Engineer: The target is phosphinothricin acetyltransferase, with this sequence: MIAPEAPSGIAVRAMRPDDAGRVLAIYQEGLDTGQASFETGAPTWEKFDAAKLDRHRYVAVDAAGAPPGDVLGWIAAGPVSDRCCYSGVVEHSVYVCPRARGRGVGSALLAAFIASTEADGIWTIQSGIFPENTSSLRLHAKAGFRVVGVRERLGRLHGRWRDVVLLERRSPLVP

The starting design is a 64-residue minibinder: MDRERRREFFDEAVERFAAIYQASGGDPEITDRAYRLLREFARSPNFDRDSLLNRLRRLLRRAR

The predicted pose of the binder on its target:
């Protein structure tokens, strides 16, 4: 059941329902940093599952672990609108377990997600990122996202206004 | 191939793409070839899956 061998000991595979505990734990770890989202608590699995597309969900696993298969990160997306003219536009979230940082987990997840969505005809992927989350900004810039703009003081987190950098990648391959 | 099996196979192909991406360090030439194979599969319901897997395997060997 181990995904094909990867040089870094990281493998990417489709997210499964039994990943829910690890996905939500990693989500909560990211939220606890205060650098990931305006949310302060991870949703229930039911809410997560209902809000996200049932495709283009991947986890990164530790292929070299004992036992192998521990989930190190995840990526998933939801639609930006129910209007059919935007059917090919999604907003994604990518989260990496803190102990797995620096191993290329985020890069592998984002590359797989881009390949998956683009091949399926999704033409734009978007994300809102706090400017203070410089590692996420660098990850996305390297993956070909452009800054659309900065949404000033868009919301409050723990009583403080936060700006949001709006990023997007328009597929060069989907006409 | 039915829709469920096609979906499972597509996810497997994406897993192999991720391995190629990591092994190549994101090399654009190798990564672009892998993207094209995935896109060809997604656009053609009769795309030969054994041929796809063999081509992805060869790209992985090149990436290493």
């Amino acid at each position: 059941m181990i995904a094909p061998e990867a040089p870094s000991g990281i493998a990417v595979r489709a997210m499964r329902p039994d990943d829910a505990g690890r996905v939500l734990a990693i989500y909560q770890e990211g939220l606890d940093t205060g650098q990931a989202s305006f949310e302060t608590g991870a949703p229930t699995w039911e809410k997560f599952d209902a809000a996200k597309l049932d495709r283009h969900r991947y986890v990164a696993v530790d292929a070299a672990g004992a036992p192998p298969g521990d989930v190190l990160g995840w990526i998933a997306a939801g639609p930006v609108s129910d209007r059919c003219c935007y059917s090919g536009v999604v907003e994604h979230s990518v989260y990496v377990c803190p102990r797995a940082r620096g191993r290329g987990v985020g890069s592998a997840l984002l590359a797989a997600f881009i390949a998956s969505t683009e091949a399926d005809g999704i033409w734009t992927i978007q994300s809102g990122i706090f400017p203070e989350n410089t590692s996420s900004l660098r990850l996305h810039a390297k993956a070909g996202f452009r800054v659309v703009g900065v949404r000033e003081r868009l919301g409050r987190l723990h009583g403080r206004w936060r700006d949001v950098v709006l990023l997007e990648r328009r597929s060069p391959l989907v006409p | 191939m039915d829709r469920e099996r096609r979906r499972e196979f597509f996810d497997e192909a994406v897993e192999r793409f991720a391995a190629i991406y990591q092994a190549s360090g994101g090399d654009p030439e190798i990564t672009d070839r892998a993207y094209r194979l995935l896109r060809e599969f997604a656009r053609s319901p009769n795309f030969d899956r054994d041929s796809l897997l063999n081509r992805l395997r060869r790209l992985l060997r090149r990436a290493r």

How does it sit?

Analyst: All structures and outcomes here are model predictions, not experimental results. The binder's first helix lays Phe10, Val14, Phe17 and Tyr21 along the target helix running from Ser107 to Ala119, a face rich in alanine and serine. Binder Asp11 and Gln22 hydrogen-bond to neighbouring parts of the target, and Arg7 forms a salt bridge with target Asp54. The second helix contributes Tyr35, Arg39 and Ala42.

Engineer: Binder Glu15 rests against target Val12 and Arg13 and hydrogen-bonds to the backbone of Ala14. Suppose E15V were introduced. What would happen to binding?

Analyst: It would probably weaken. Valine keeps the packing and adds target Ala3, but loses the hydrogen bond. Its branched side chain may also fit poorly at this point in the helix.

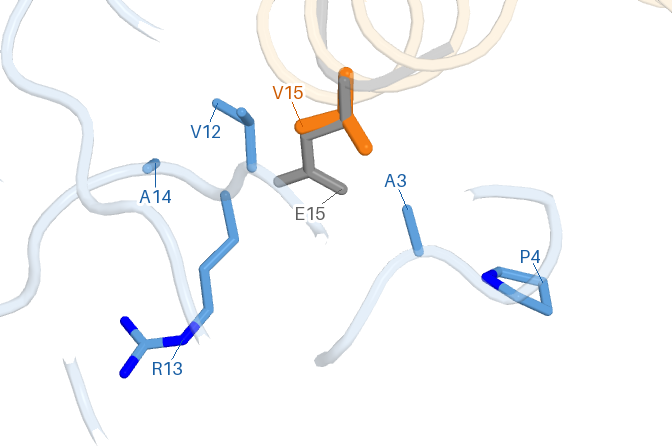
E15V near target Val12, Arg13 and Ala14, with the old side chain gray, the new one orange and target residues blue. Throughout, dashed lines are the polar contacts of just the one model drawn; the text counts only contacts that most of the models share.

Engineer: In the second helix, Arg39 packs against target Leu173 and hydrogen-bonds to its backbone. Is R39E a gain-of-affinity substitution?

Analyst: No, it reduces predicted affinity. Glutamate makes no lasting contact, probably because it is shorter and cannot donate a hydrogen bond to a backbone carbonyl.

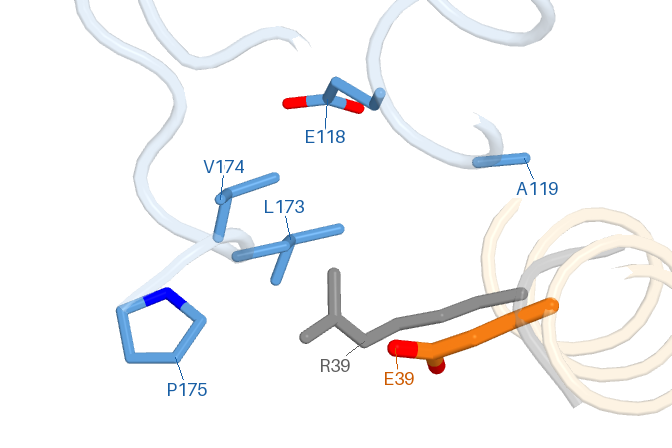
R39E with target Glu118, Ala119 and Leu173.

Engineer: Binder Asp11 touches target Ala14 and hydrogen-bonds to Tyr58. What consequence does D11M have?

Analyst: Predicted binding becomes much weaker, and the mutant has no reliable placement. Methionine presumably cannot replace a compact carboxylate that accepts a bond from the tyrosine hydroxyl.

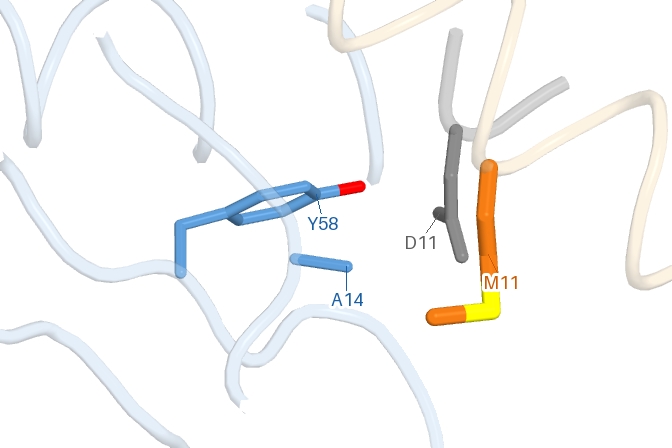
D11M with target Ala14 and Tyr58.

Engineer: Evaluate D11S+Y35F, which changes that same aspartate along with the second-helix tyrosine lying against target Ala115.

Analyst: Predicted affinity decreases sharply, and the pose is uncertain. Serine may be too short to bond with target Tyr58, but binder Tyr35 also loses its hydroxyl, so neither substitution can be singled out.

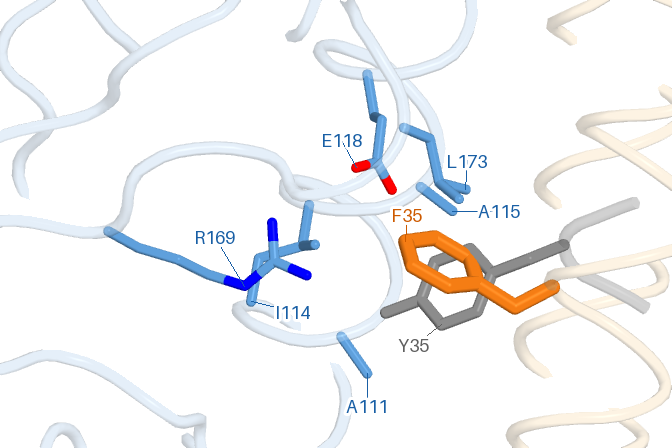
Y35F with target Ala115, Glu118 and Leu173.

Engineer: Binder Phe17 covers target Ala111, Ala112 and Ala115. Would you expect F17Y to loosen the hold?

Analyst: No, it is predicted to tighten it. The new ring packs only on Ala115. Binder Tyr35 gains a hydrogen bond to the backbone of target Ala119, while binder Tyr21 loses its bond to Ser107. A small shift in seating may help, though that trade does not clearly explain the gain. This mutant becomes the reference.

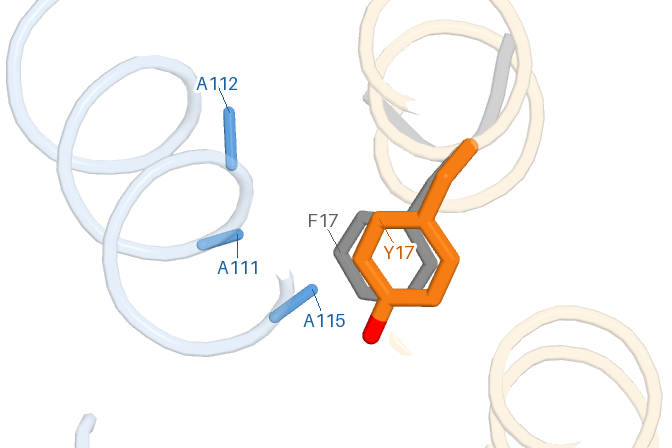
F17Y with target Ala111, Ala112 and Ala115.

Engineer: Binder Gln22 hydrogen-bonds to the backbone of target Ile10 and packs on Ala108. Does Q22E improve affinity?

Analyst: No, predicted affinity drops steeply, with no dependable pose. Glutamate has nearly the same shape, so the likely problem is exchanging an amide, which can donate hydrogen bonds, for a charge beside the target backbone.

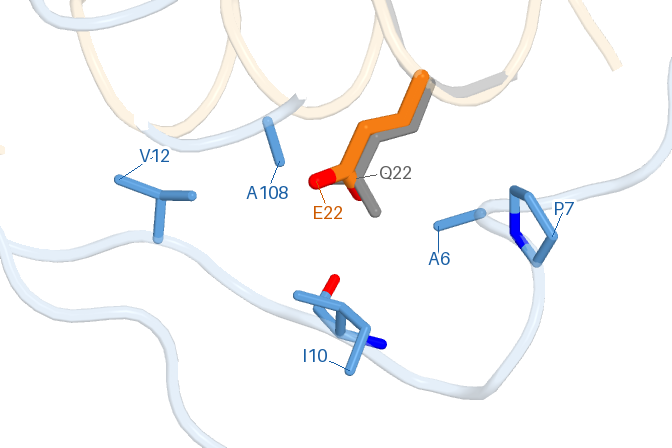
Q22E laid onto the reference's pose, with target Pro7, Ile10 and Ala108.

Engineer: Binder Val14 nestles among target Tyr58, Ala112 and Ser116. Suppose V14A+Q22L were introduced, also replacing the glutamine at target Ile10. What would happen?

Analyst: Binding would probably weaken greatly, and the binder finds no convincing position. Alanine may leave a gap, and leucine cannot make the amide's hydrogen bond. Either or both could be responsible.

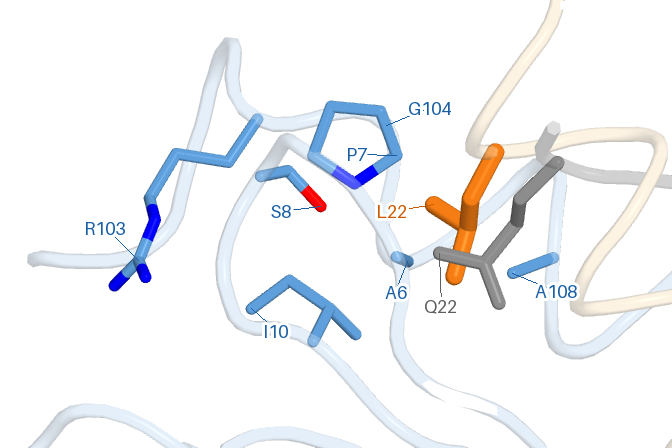
Q22L with target Ser8, Ile10 and Ala108.

Engineer: In the reference, binder Glu15 packs on target Val12, and Arg39 only grazes Ala119 and Leu173. Is E15R+R39E a gain-of-affinity pair?

Analyst: No, it greatly reduces predicted affinity and leaves the placement unresolved. Arginine might be crowded or repelled by target Arg13, but R39E was already unfavourable in the starting design, so the blame is unclear.

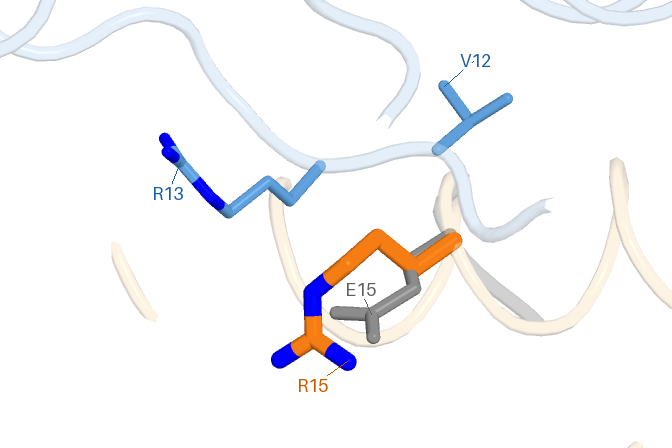
E15R laid onto the reference's pose, with target Val12 and Arg13.

Engineer: What consequence does V14F have, at the valine between target Tyr58, Ala112 and Ser116?

Analyst: Modelled binding becomes far weaker, without a trustworthy pose. The ring probably overfills a space suited to valine and pushes the helices apart.

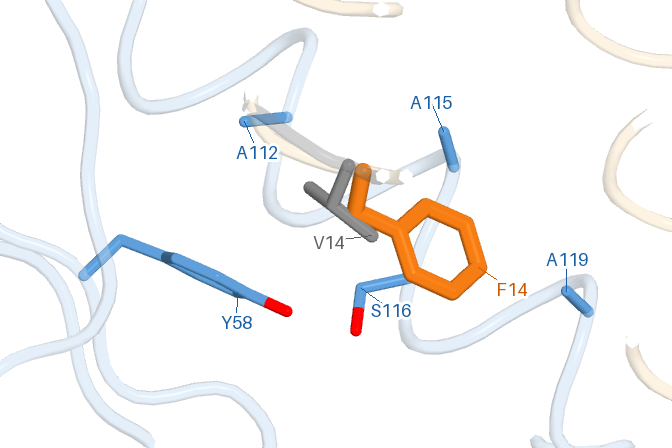
V14F laid onto the reference's pose, with target Tyr58, Ala112 and Ser116.

Engineer: Binder Tyr17 lies on target Ala115. Evaluate the effect of Y17I.

Analyst: Predicted affinity decreases greatly, and no clear pose emerges. Both phenylalanine and tyrosine are accommodated here, suggesting that a broad ring covers the target's alanines better than a shorter, branched side chain.

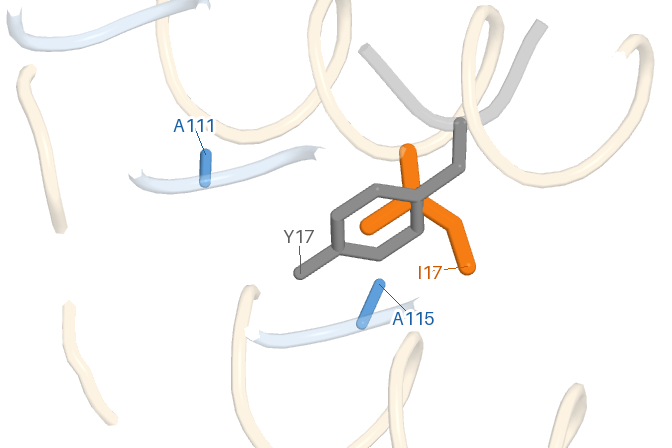
Y17I with target Ala111 and Ala115.

Engineer: Binder Arg16 has no persistent target contact in the reference. Would you expect R16Y to loosen the hold?

Analyst: No, the predicted hold tightens. Tyr16 makes no persistent contact either, but its neighbour Tyr17 now also packs on target Ala111, so the benefit may be indirect. The reference now carries R16Y+F17Y.

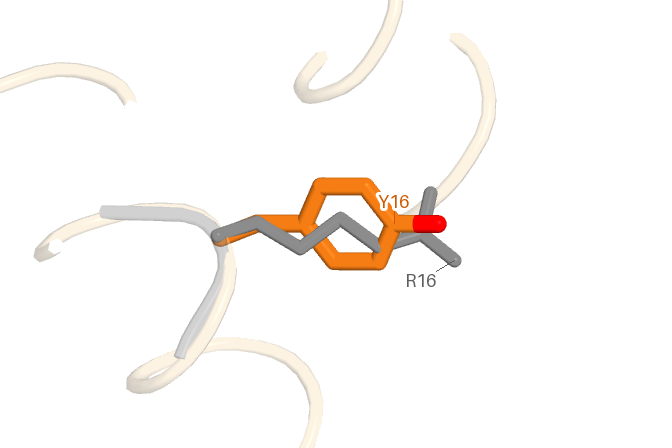
R16Y, with no target residue close enough to be drawn.

Engineer: Binder Arg39 still just brushes target Ala119 and Leu173. Does R39I improve affinity?

Analyst: No, predicted affinity falls a long way. Isoleucine packs on target Glu118, Ala119 and Leu173, and binder Tyr35 gains a hydrogen bond to Glu118. However, Tyr35 stops packing on Ala119, and binder Asp11 stops packing on target Tyr58. Closer contact here may unseat the binder elsewhere.

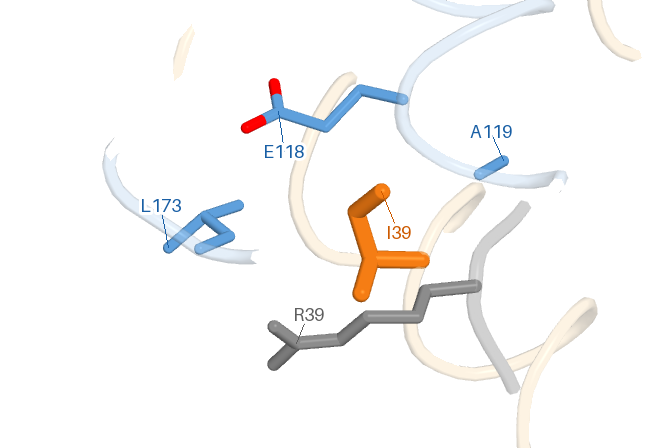
R39I with target Glu118, Ala119 and Leu173.

Engineer: Asp2, in the binder's opening loop, has no regular contact with the target. What would happen with D2S?

Analyst: Probably little change in binding. Serine stays clear of the target too, and the reference stands.

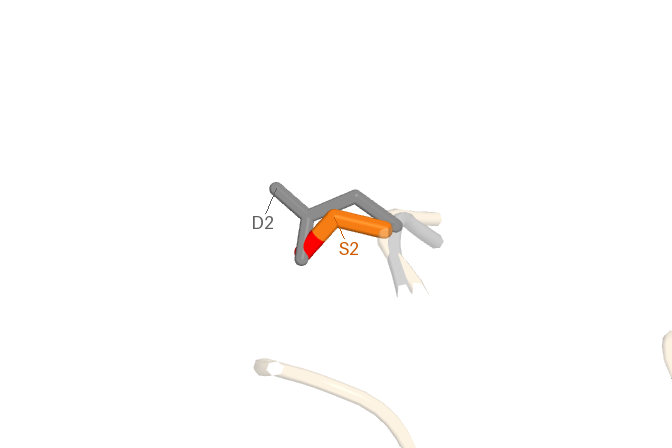
D2S, with no target residue within drawing range.

Engineer: Binder Glu15 now packs on target Val12 and Arg13. Is E15G a gain-of-affinity substitution?

Analyst: Yes, predicted affinity improves. Glycine only skims target Pro4 and Val12. Since valine fared worse, removing bulk may let the helix settle closer, even though glycine usually destabilises helices. E15G joins the reference.

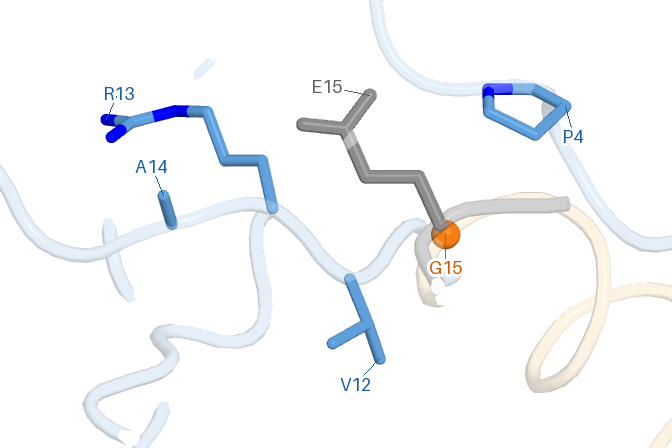
E15G with target Pro4, Val12 and Arg13.

Engineer: Binder Glu12 leans on target Met1. What consequence does E12I have?

Analyst: Essentially none for predicted binding. Isoleucine touches the same methionine, suggesting that this peripheral contact is tolerant. The reference keeps glutamate.

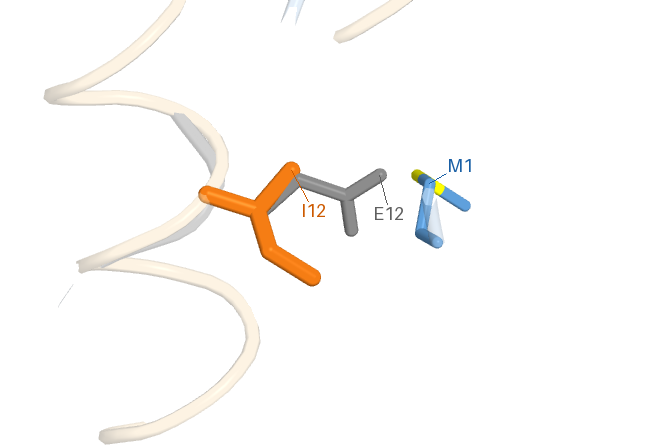
E12I with target Met1.

Engineer: In the first helix, Phe9 lightly touches target Met1, and Ala13 makes no stable contact. Evaluate F9A+A13G.

Analyst: Predicted affinity increases. Neither new residue holds a target contact, and binder Tyr35 loses its hydrogen bond to the backbone of target Ala119. The contacts do not explain the gain, and neither substitution can be credited alone. Both are carried forward.

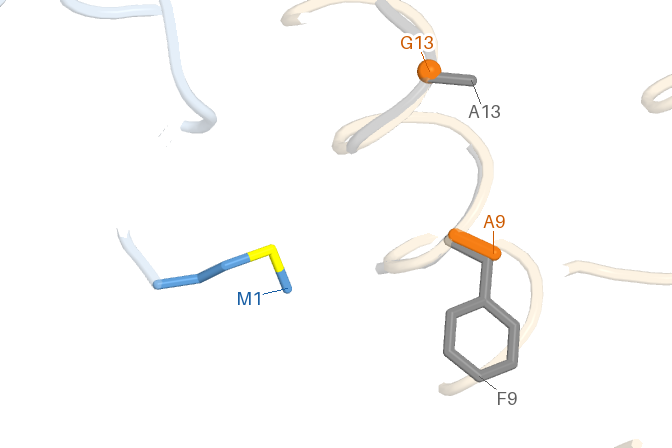
F9A+A13G with target Met1.

Engineer: Which design comes out best overall?

Analyst: The one with F9A+A13G+E15G+R16Y+F17Y, which has a confidently modelled interface and is predicted to bind far better than the start: MDRERRREAFDEGVGYYAAIYQASGGDPEITDRAYRLLREFARSPNFDRDSLLNRLRRLLRRAR

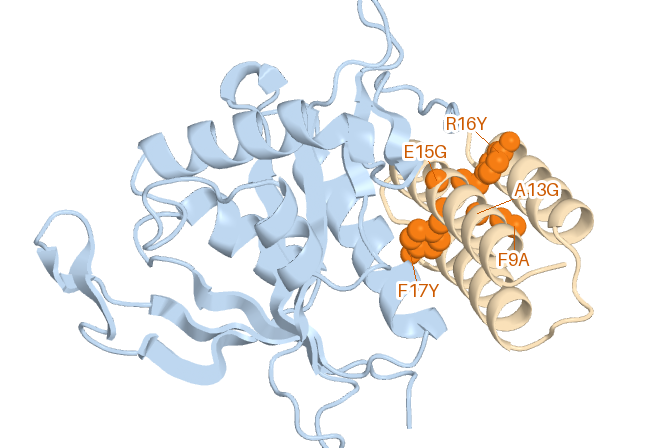
The whole final complex, with the target pale blue, the binder pale orange and side chains that differ from the start as orange spheres.

Engineer: What does this target want from a binder?

Analyst: The predictions favor a closely fitted first helix. Binder position 14 suits a modest hydrophobic side chain like valine, and 17 an aromatic ring, preferably tyrosine, over target Ala111 and Ala115. On either side, Asp11 bonds to target Tyr58, and the neutral amide of Gln22 bonds to Ser8 and the Ile10 backbone. Binder Arg7, Phe10, Tyr21 and Tyr35 also carry the interface, though none is varied alone.

Glycine is favored at binder position 15, tyrosine at 16, arginine at 39, and small residues at 9 and 13 as a pair. Positions 2 and 12 tolerate the changes tried. The predictions argue against losing the hydrogen-bonding groups at 11 and 22, a large ring at 14, branching at 15 or 17, and glutamate or isoleucine at 39.